# A nanobody against a ferric uptake regulation protein from Termititenax

The target, a ferric uptake regulation protein or one domain of it: MHKTHNNSKQRKAVLEAIRSTDTHPSVRWIHEQVKTKLPGISLGTIYRNIKVCREEGSVVSVGVVNNEERFDGIVEPHPHAVCTKCGRIIDIDDLPEAENIHLSGFTVDKRRTVFYGTCVQCCRAGKNLLAQFGRLRKGFSHN

The starting nanobody: QVQLQESGGGLVQAGGSLRLSCAASGNISSIRFIGWYRQAPGKEREFVAAIVLKDIAIYADSVKGRFTISRDNAKNTVYLQMNSLKPEDTAVYYCASASLGYWGQGTQVTVSS

Co-folded model of the target and the binder:
């Protein structure tokens, strides 16, 4: 009657996939990883297991990036940085969270710190594109 | 930019032990996650273990209880102690910070029966 053992295997595989990477994966990526171990598992099953993991406190959402919700298996609070060029989400742990934040007329239960910007790889990709553009302009001029 | 260098691979009999090292250099202040992955011939790369933030260790079920990940912050080095090795642990082992796209070149571990 109960399929608790199979559900436990599915949930364990979902959690392991989320914890196996620091990329803050999407449901689609998690589904692809879990399929390598549990063929035939549906996308809906992945979503349901993520919901259970969130309710149990083993997974947190880090927000929506490029219309896909992203998840973290490291549930201890820590800041994140989101690259607005490529959607990469990076953990930050060298910024102490300010504790004594007072908001007049508001009781703060929790805080989430997110920075938005451009990651090093995208900054270098832009410089490489400019170098290639400069090389192309050089090619027109010198060739 | 970060450079990751694995070492410590080799040939070992089943039931034996190896300790892999992943030395990190460069602008390592941004590294929050160092993971070990392995790829056997003809198989997809799979997760083995990771150390995250300061000291949180995460293991794949296939290695839990046999492998131990640790970090020496003074040396910027992550270690993977592999005990009770089995032939199915034979693979090229890579260390990586996957979100930043930094991967080592890999070290071969071969477990003979």
């Amino acid at each position: 009657m109960h399929k608790t053992h199979n559900n436990s295997k599915q949930r364990k595989a979902v959690l392991e996939a989320i914890r196996s990477t620091d990329t803050h994966p999407s449901v689609r990526w998690i589904h692809e990883q879990v399929k390598t171990k549990l063929p035939g598992i549906s996308l809906g099953t992945i979503y349901r297991n993520i919901k259970v993991c969130r309710e149990e406190g083993s997974v947190v959402s880090v927000g929506v990036v490029n219309n896909e919700e992203r998840f973290d298996g490291i549930v201890e609070p820590h800041p994140h940085a989101v690259c607005t060029k490529c959607g990469r989400i990076i953990d930050i742990d060298d910024l102490p969270e300010a504790e004594n934040i007072h908001l007049s007329g508001f009781t703060v239960d929790k805080r989430r710190t997110v920075f938005y910007g451009t990651c090093v790889q995208c900054c270098r990709a832009g410089k490489n594109l400019l170098a290639q553009f400069g090389r192309l302009r050089k090619g027109f001029s010198h060739n | 930019q970060v450079q990751l260098q694995e070492s410590g691979g080799g040939l070992v009999q089943a039931g034996g032990s190896l300790r892999l090292s992943c030395a990190a250099s460069g602008n390592i202040s941004s590294i929050r996650f160092i993971g070990w992955y392995r790829q056997a011939p003809g198989k997809e790369r799979e997760f083995v273990a990771a150390i995250v933030l300061k000291d949180i260790a995460i293991y794949a079920d296939s290695v839990k209880g046999r492998f131990t990940i640790s970090r020496d912050n003074a040396k910027n080095t992550v270690y993977l102690q592999m005990n009770s090795l089995k032939p199915e642990d034979t693979a090229v082992y890579y260390c990586a910070s996957a979100s930043l796209g930094y991967w080592g070149q890999g070290t071969q571990v071969t477990v003979s029966s």

The site combines a helix carrying target Lys12, Arg19 and Ser20, the following Thr21–Asp22–Thr23 loop, and a strand running from Arg88 into an acidic patch of Asp91, Asp93 and Asp94. Target Ile74 and His78 lie alongside, and another helix contributes Gln121 and Arg124. Numbering is sequential along each chain, not by an antibody scheme.

All structures and binding effects here are computed and would need confirming by experiment. Each candidate is made from, and compared with, the working design, the best so far.

## The Asp22 loop and its flanks

According to the structural model, changing binder Leu53 to Gly and Ser99 to Glu greatly decreases binding. Leu53, in CDR2, lies against target Ile74, His78 and Asp93. Ser99, in CDR3, rests on target Asp22 and Thr23, hydrogen-bonding to Asp22 through its side chain and to Asp22 and Arg88 through its backbone. The candidate cannot be placed reliably. Glycine removes packing surface and glutamate would bring negative charge beside Asp22, so either could be responsible.

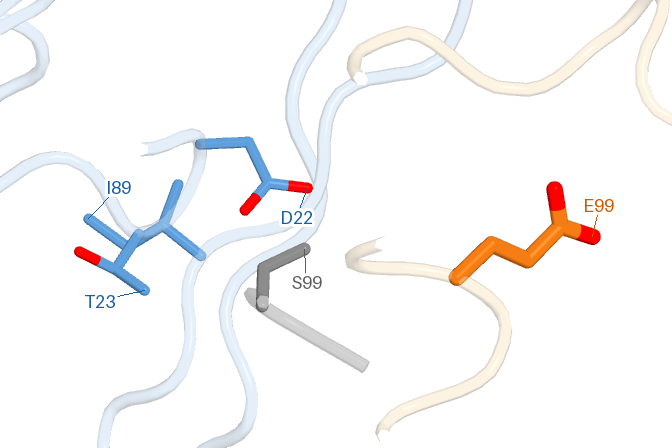
Ser99 to Glu, overlaid on the earlier pose near target Asp22, Thr23 and Ile89, with the old side chain gray, the new one orange and target residues blue. Throughout, dashed lines are the polar contacts of just the one model drawn; the description keeps to bonds found in a majority of the models.

Predicted affinity after changing binder Phe33 to Ser is sharply reduced. This CDR1 ring covers target Ser20, Thr21 and Asp22. No dependable pose emerges with serine, which is presumably too small to cover that stretch.

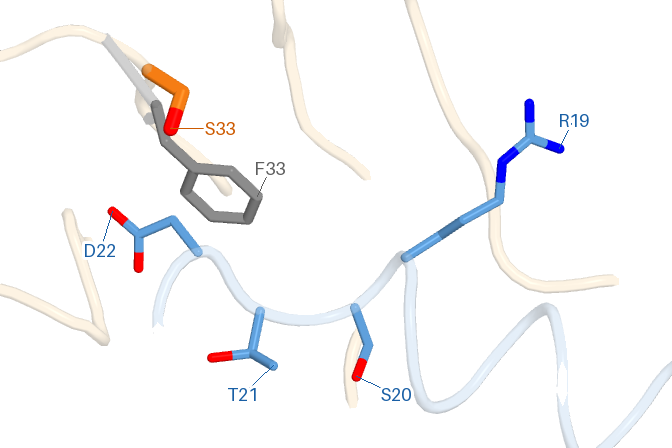
Phe33 to Ser, overlaid on the earlier pose beside target Arg19 through Asp22.

With binder Phe33 changed to Leu, predicted affinity falls steeply, and the pose is again uncertain. Leucine retains hydrophobic character, so the Ser20–Asp22 surface seems to need something more, probably the broad, flat face of a ring.

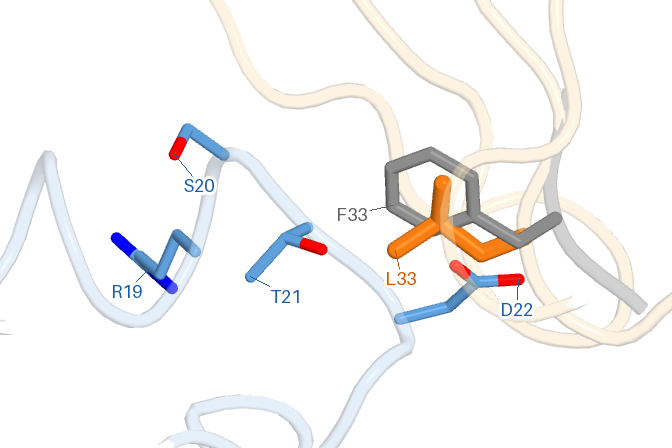
Phe33 to Leu, overlaid on the earlier pose beside target Arg19 through Asp22.

The calculations indicate that binder Ser99 to Arg disfavors complex formation. A positive charge might seem a good partner for target Asp22, but the model finds no convincing arrangement. Serine's backbone sits close against the target, which probably leaves little room for so long a side chain.

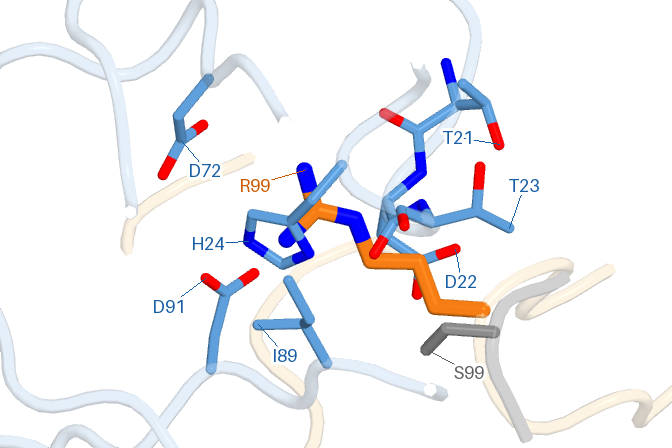
Ser99 to Arg, overlaid on the earlier pose near target Asp22, Thr23, Ile89 and Asp91.

## The acidic patch and CDR3

In the model, changing binder Arg32 to Thr and Ile58 to Phe decreases binding. Arg32, in CDR1, runs along target Asp91, Ile92 and Asp93 and forms salt bridges with Asp93 and Asp94, while Ile58, in CDR2, leans on target Arg19. Threonine cannot supply those salt bridges, but with two changes and no trustworthy pose, the loss cannot be apportioned.

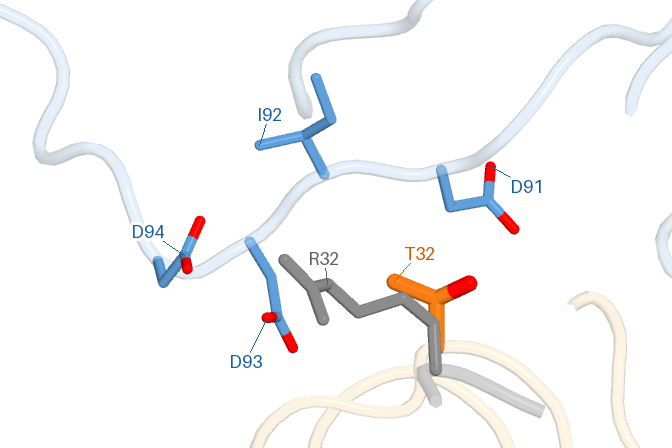
Arg32 to Thr, overlaid on the earlier pose beside target Asp91 through Asp94.

Computed affinity after changing binder Ser97 to Ala is reduced. This CDR3 serine only grazes target Asp22, and the alanine candidate has no well-defined pose. The hydroxyl may help support the loop, but so light a contact does not explain the result.

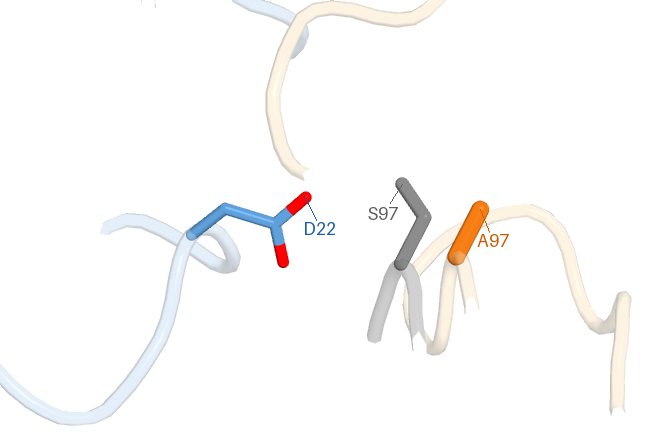
Ser97 to Ala, with target Asp22.

If binder Arg32 becomes Leu, affinity is expected to drop substantially. Here the arginine is replaced on its own, and the model cannot settle on a complex. Leucine offers neither the reach nor the charge to engage target Asp93 and Asp94, suggesting that a purely hydrophobic side chain suits this patch poorly.

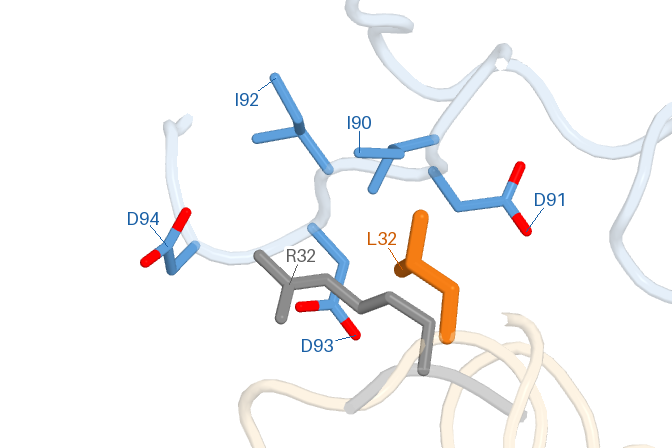
Arg32 to Leu, overlaid on the earlier pose beside target Ile90 through Asp94.

By calculation, binder Ser99 to Ala strongly favors complex formation, and this candidate becomes the working design. Alanine gives up the side-chain hydrogen bond to target Asp22 but keeps the backbone bonds to Asp22 and Arg88 and the packing on Asp22 and Thr23. Meanwhile, binder Ser97 gains a hydrogen bond to Asp22, and binder Lys54 a salt bridge to target Glu76. A methyl group may fit this close approach without the cost of burying a hydroxyl.

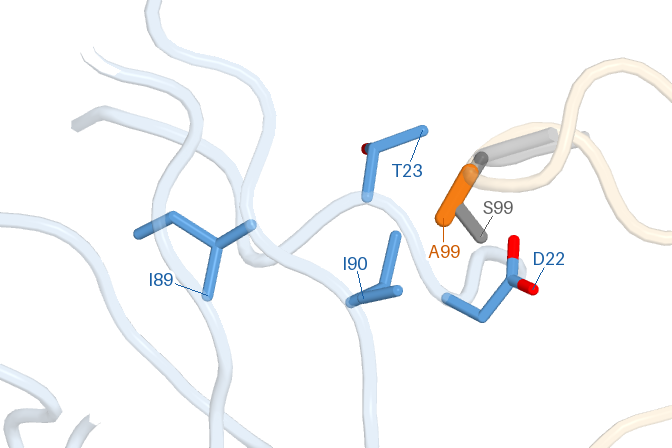
Ser99 to Ala, with target Asp22, Thr23, Ile89 and Ile90.

The structural model has binder Ala98 to Leu, together with Gly101 to Ser, decreasing binding. Leu98 preserves alanine's backbone hydrogen bond to target Asp22. Where Gly101 only brushes target Arg88 and Gln121, serine makes a hydrogen bond to Arg88. These contacts do not account for the loss, though extra bulk or lost glycine flexibility could strain CDR3.

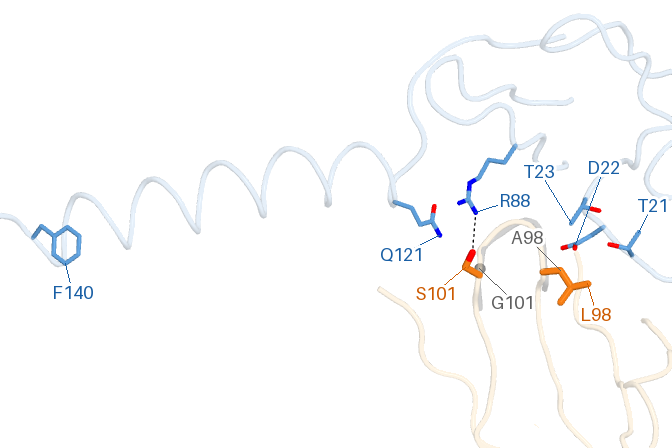
Ala98 to Leu and Gly101 to Ser, with target Asp22, Arg88 and Gln121.

## The surface between Ser20 and Ile74

Predicted affinity after changing binder Phe33 to Trp and Ile56 to Ser is improved, and both substitutions are carried forward. In the preceding design, Phe33 covers only target Thr21 and Asp22, whereas the larger indole also reaches Ser20 and Ile74. Position 56, in CDR2, makes no lasting target contact with either side chain. The gain comes even though binder Arg32 loses its salt bridge to target Asp94.

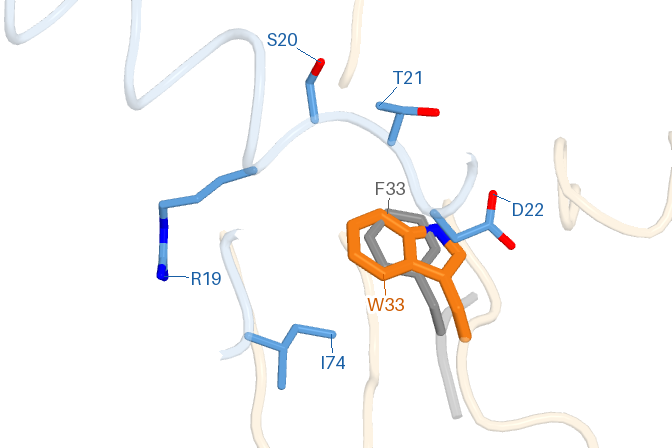
Phe33 to Trp, with target Arg19 through Asp22 and Ile74.

When binder Trp33 returns to Phe, predicted affinity decreases. The smaller ring keeps target Thr21 and Asp22 but lets go of Ser20 and Ile74. Because Ser56 remains, this isolates a benefit from tryptophan, plausibly its wider coverage, which also fits the results with serine and leucine. Trp33 stays.

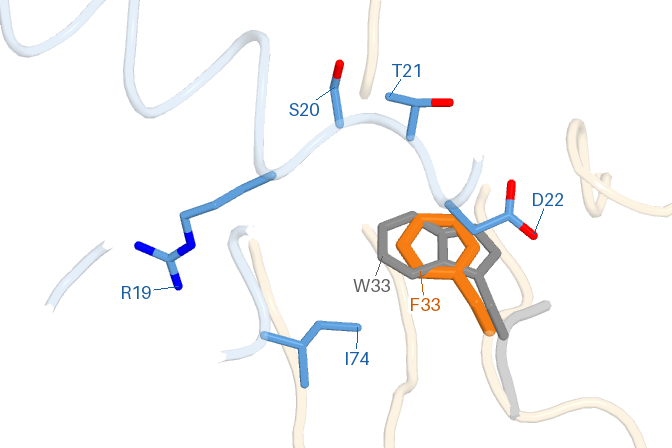
Trp33 to Phe, with target Arg19 through Asp22 and Ile74.

## The CDR loops around the rim

The calculations indicate that binder Leu53 to Pro with Tyr102 to Arg strongly disfavors complex formation. Leu53 has no persistent target contact in the working design, and proline picks up packing on target Ile74. Position 102, in CDR3, has no stable contact before or after. However, binder Arg32 loses its packing on target Asp91 and Ile92, which may outweigh the new contact. Either substitution could cause that shift.

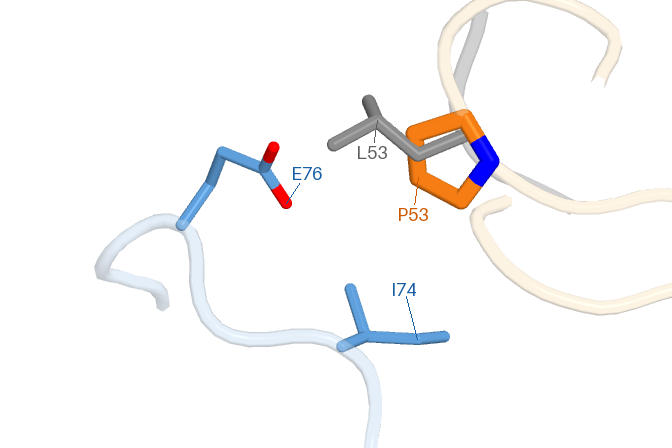
Leu53 to Pro near target Ile74 and Glu76, with the earlier binder overlaid on the new pose.

According to the model, changing binder Leu53 to Lys and Ala98 to Pro increases binding, and this becomes the working design. Lysine forms a salt bridge with target Asp94, which leucine cannot do. Proline, lacking an amide hydrogen, loses alanine's backbone bond to target Asp22 and only skims Thr21, Asp22 and Thr23. Binder Val52 also leaves target Ile74, and the Ser97 bond to Asp22 disappears. Charge pairing and a stiffer CDR3 are both plausible sources of the gain, and this candidate cannot separate them.

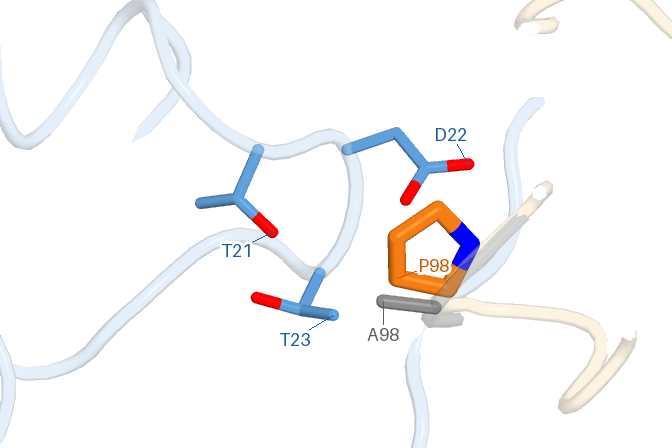
Ala98 to Pro, with target Thr21, Asp22 and Thr23.

Computed affinity after changing binder Lys54 to Gly and Ala57 to Pro is essentially unchanged. Neither CDR2 position holds a steady target contact before or after, since the earlier Lys54 salt bridge is already gone. That probably explains the tolerance, and the working design stays as it is.

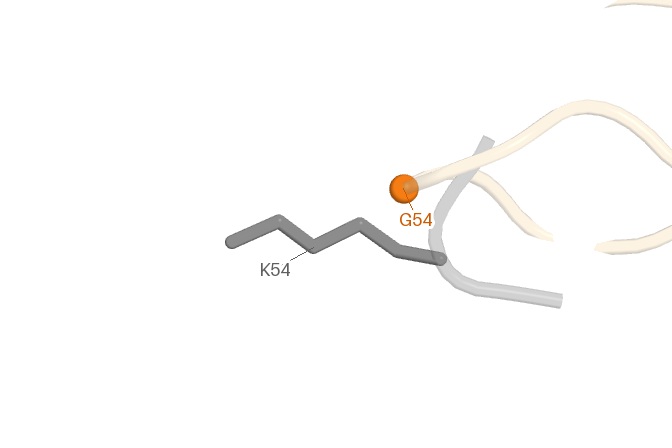
Lys54 to Gly, with no target residue close enough to draw.

With binder Ser30 changed to Leu, predicted affinity stays about level. This CDR1 serine touches target Asp93 only lightly, and leucine finds no regular partner. Little appears to be lost or gained, and the substitution is not kept.

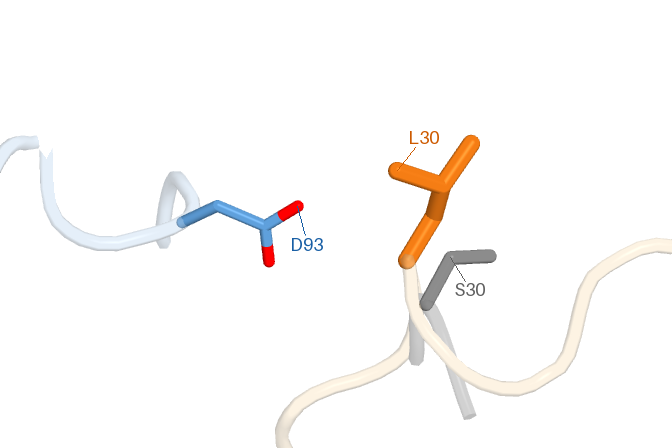
Ser30 to Leu, with target Asp93.

## Back at the Asp22 loop

In the calculations, changing binder Trp33 to Phe and Ala99 to Ser disfavors complex formation. Phenylalanine loses tryptophan's contact with target Ser20, and binder Ile58 comes away from target Arg19. Serine keeps alanine's contacts and restores the side-chain hydrogen bond to target Asp22, yet the pair still fares worse. Their shares are unresolved here, but the direction agrees with the single substitutions at both positions.

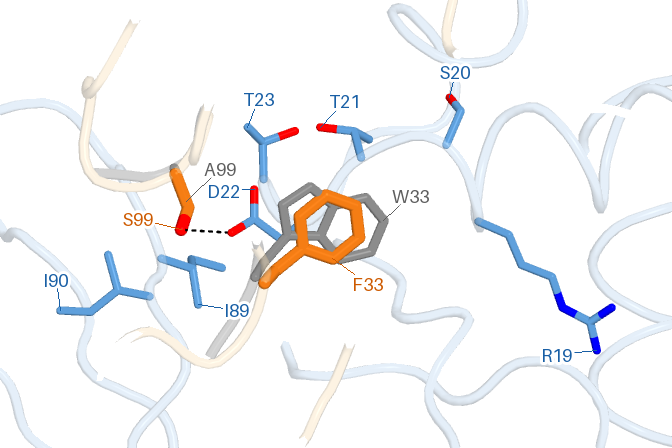
Ala99 to Ser and Trp33 to Phe, with target Arg19 through Thr23, Ile89 and Ile90.

## What this target wants from a binder

The best design overall carries Phe33 to Trp, Leu53 to Lys, Ile56 to Ser, Ala98 to Pro and Ser99 to Ala. It is predicted to bind far better than the starting nanobody, with a confidently modelled interface.

Its sequence: QVQLQESGGGLVQAGGSLRLSCAASGNISSIRWIGWYRQAPGKEREFVAAIVKKDSAIYADSVKGRFTISRDNAKNTVYLQMNSLKPEDTAVYYCASPALGYWGQGTQVTVSS

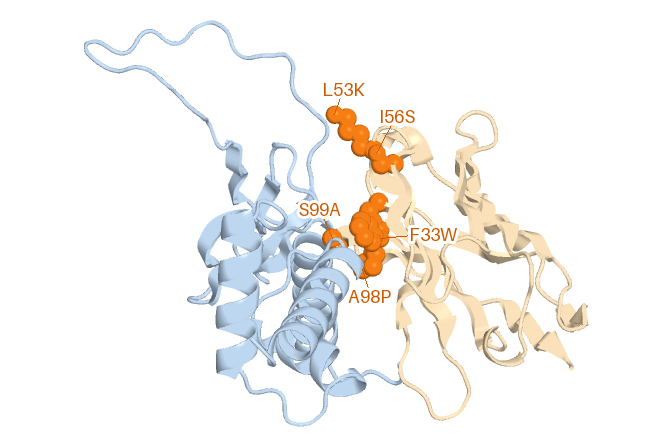
The final complex, with the target pale blue, the binder pale orange and side chains that differ from the start as orange spheres.

The predictions favor a large aromatic at binder position 33, with tryptophan the best of those tried, spread over target Ser20–Asp22. At position 99 they favor a small side chain, alanine ahead of serine, with the backbone bonded to target Asp22 and Arg88.

Along the acidic patch, they favor keeping binder Arg32. It ends up packed against target His78, Asp91 and Asp93 without its original salt bridges, so its length may matter as well as its charge. Binder Lys53 pairs with target Asp94, although its benefit is seen only together with Pro98. Ser56 has no demonstrated benefit of its own.

Around this core, binder Tyr37 and Phe47 meet target Ser20, Ile58 rests on Arg19, and Asp61 pairs with Lys12 while lying close to the like-charged Glu16. Binder Leu100 contacts target Ile90 and Gln121, and binder Gln1 bonds to Arg124. None of these positions is tested alone, while binder positions 30, 54 and 57 appear tolerant of the changes tried.

The predictions argue against a small or aliphatic residue at 33, a long charged one at 99, leucine at 32 and, in the starting design, alanine at 97. They also caution against choosing a residue for one extra hydrogen bond, since around target Asp22 a close fit appears to count for more.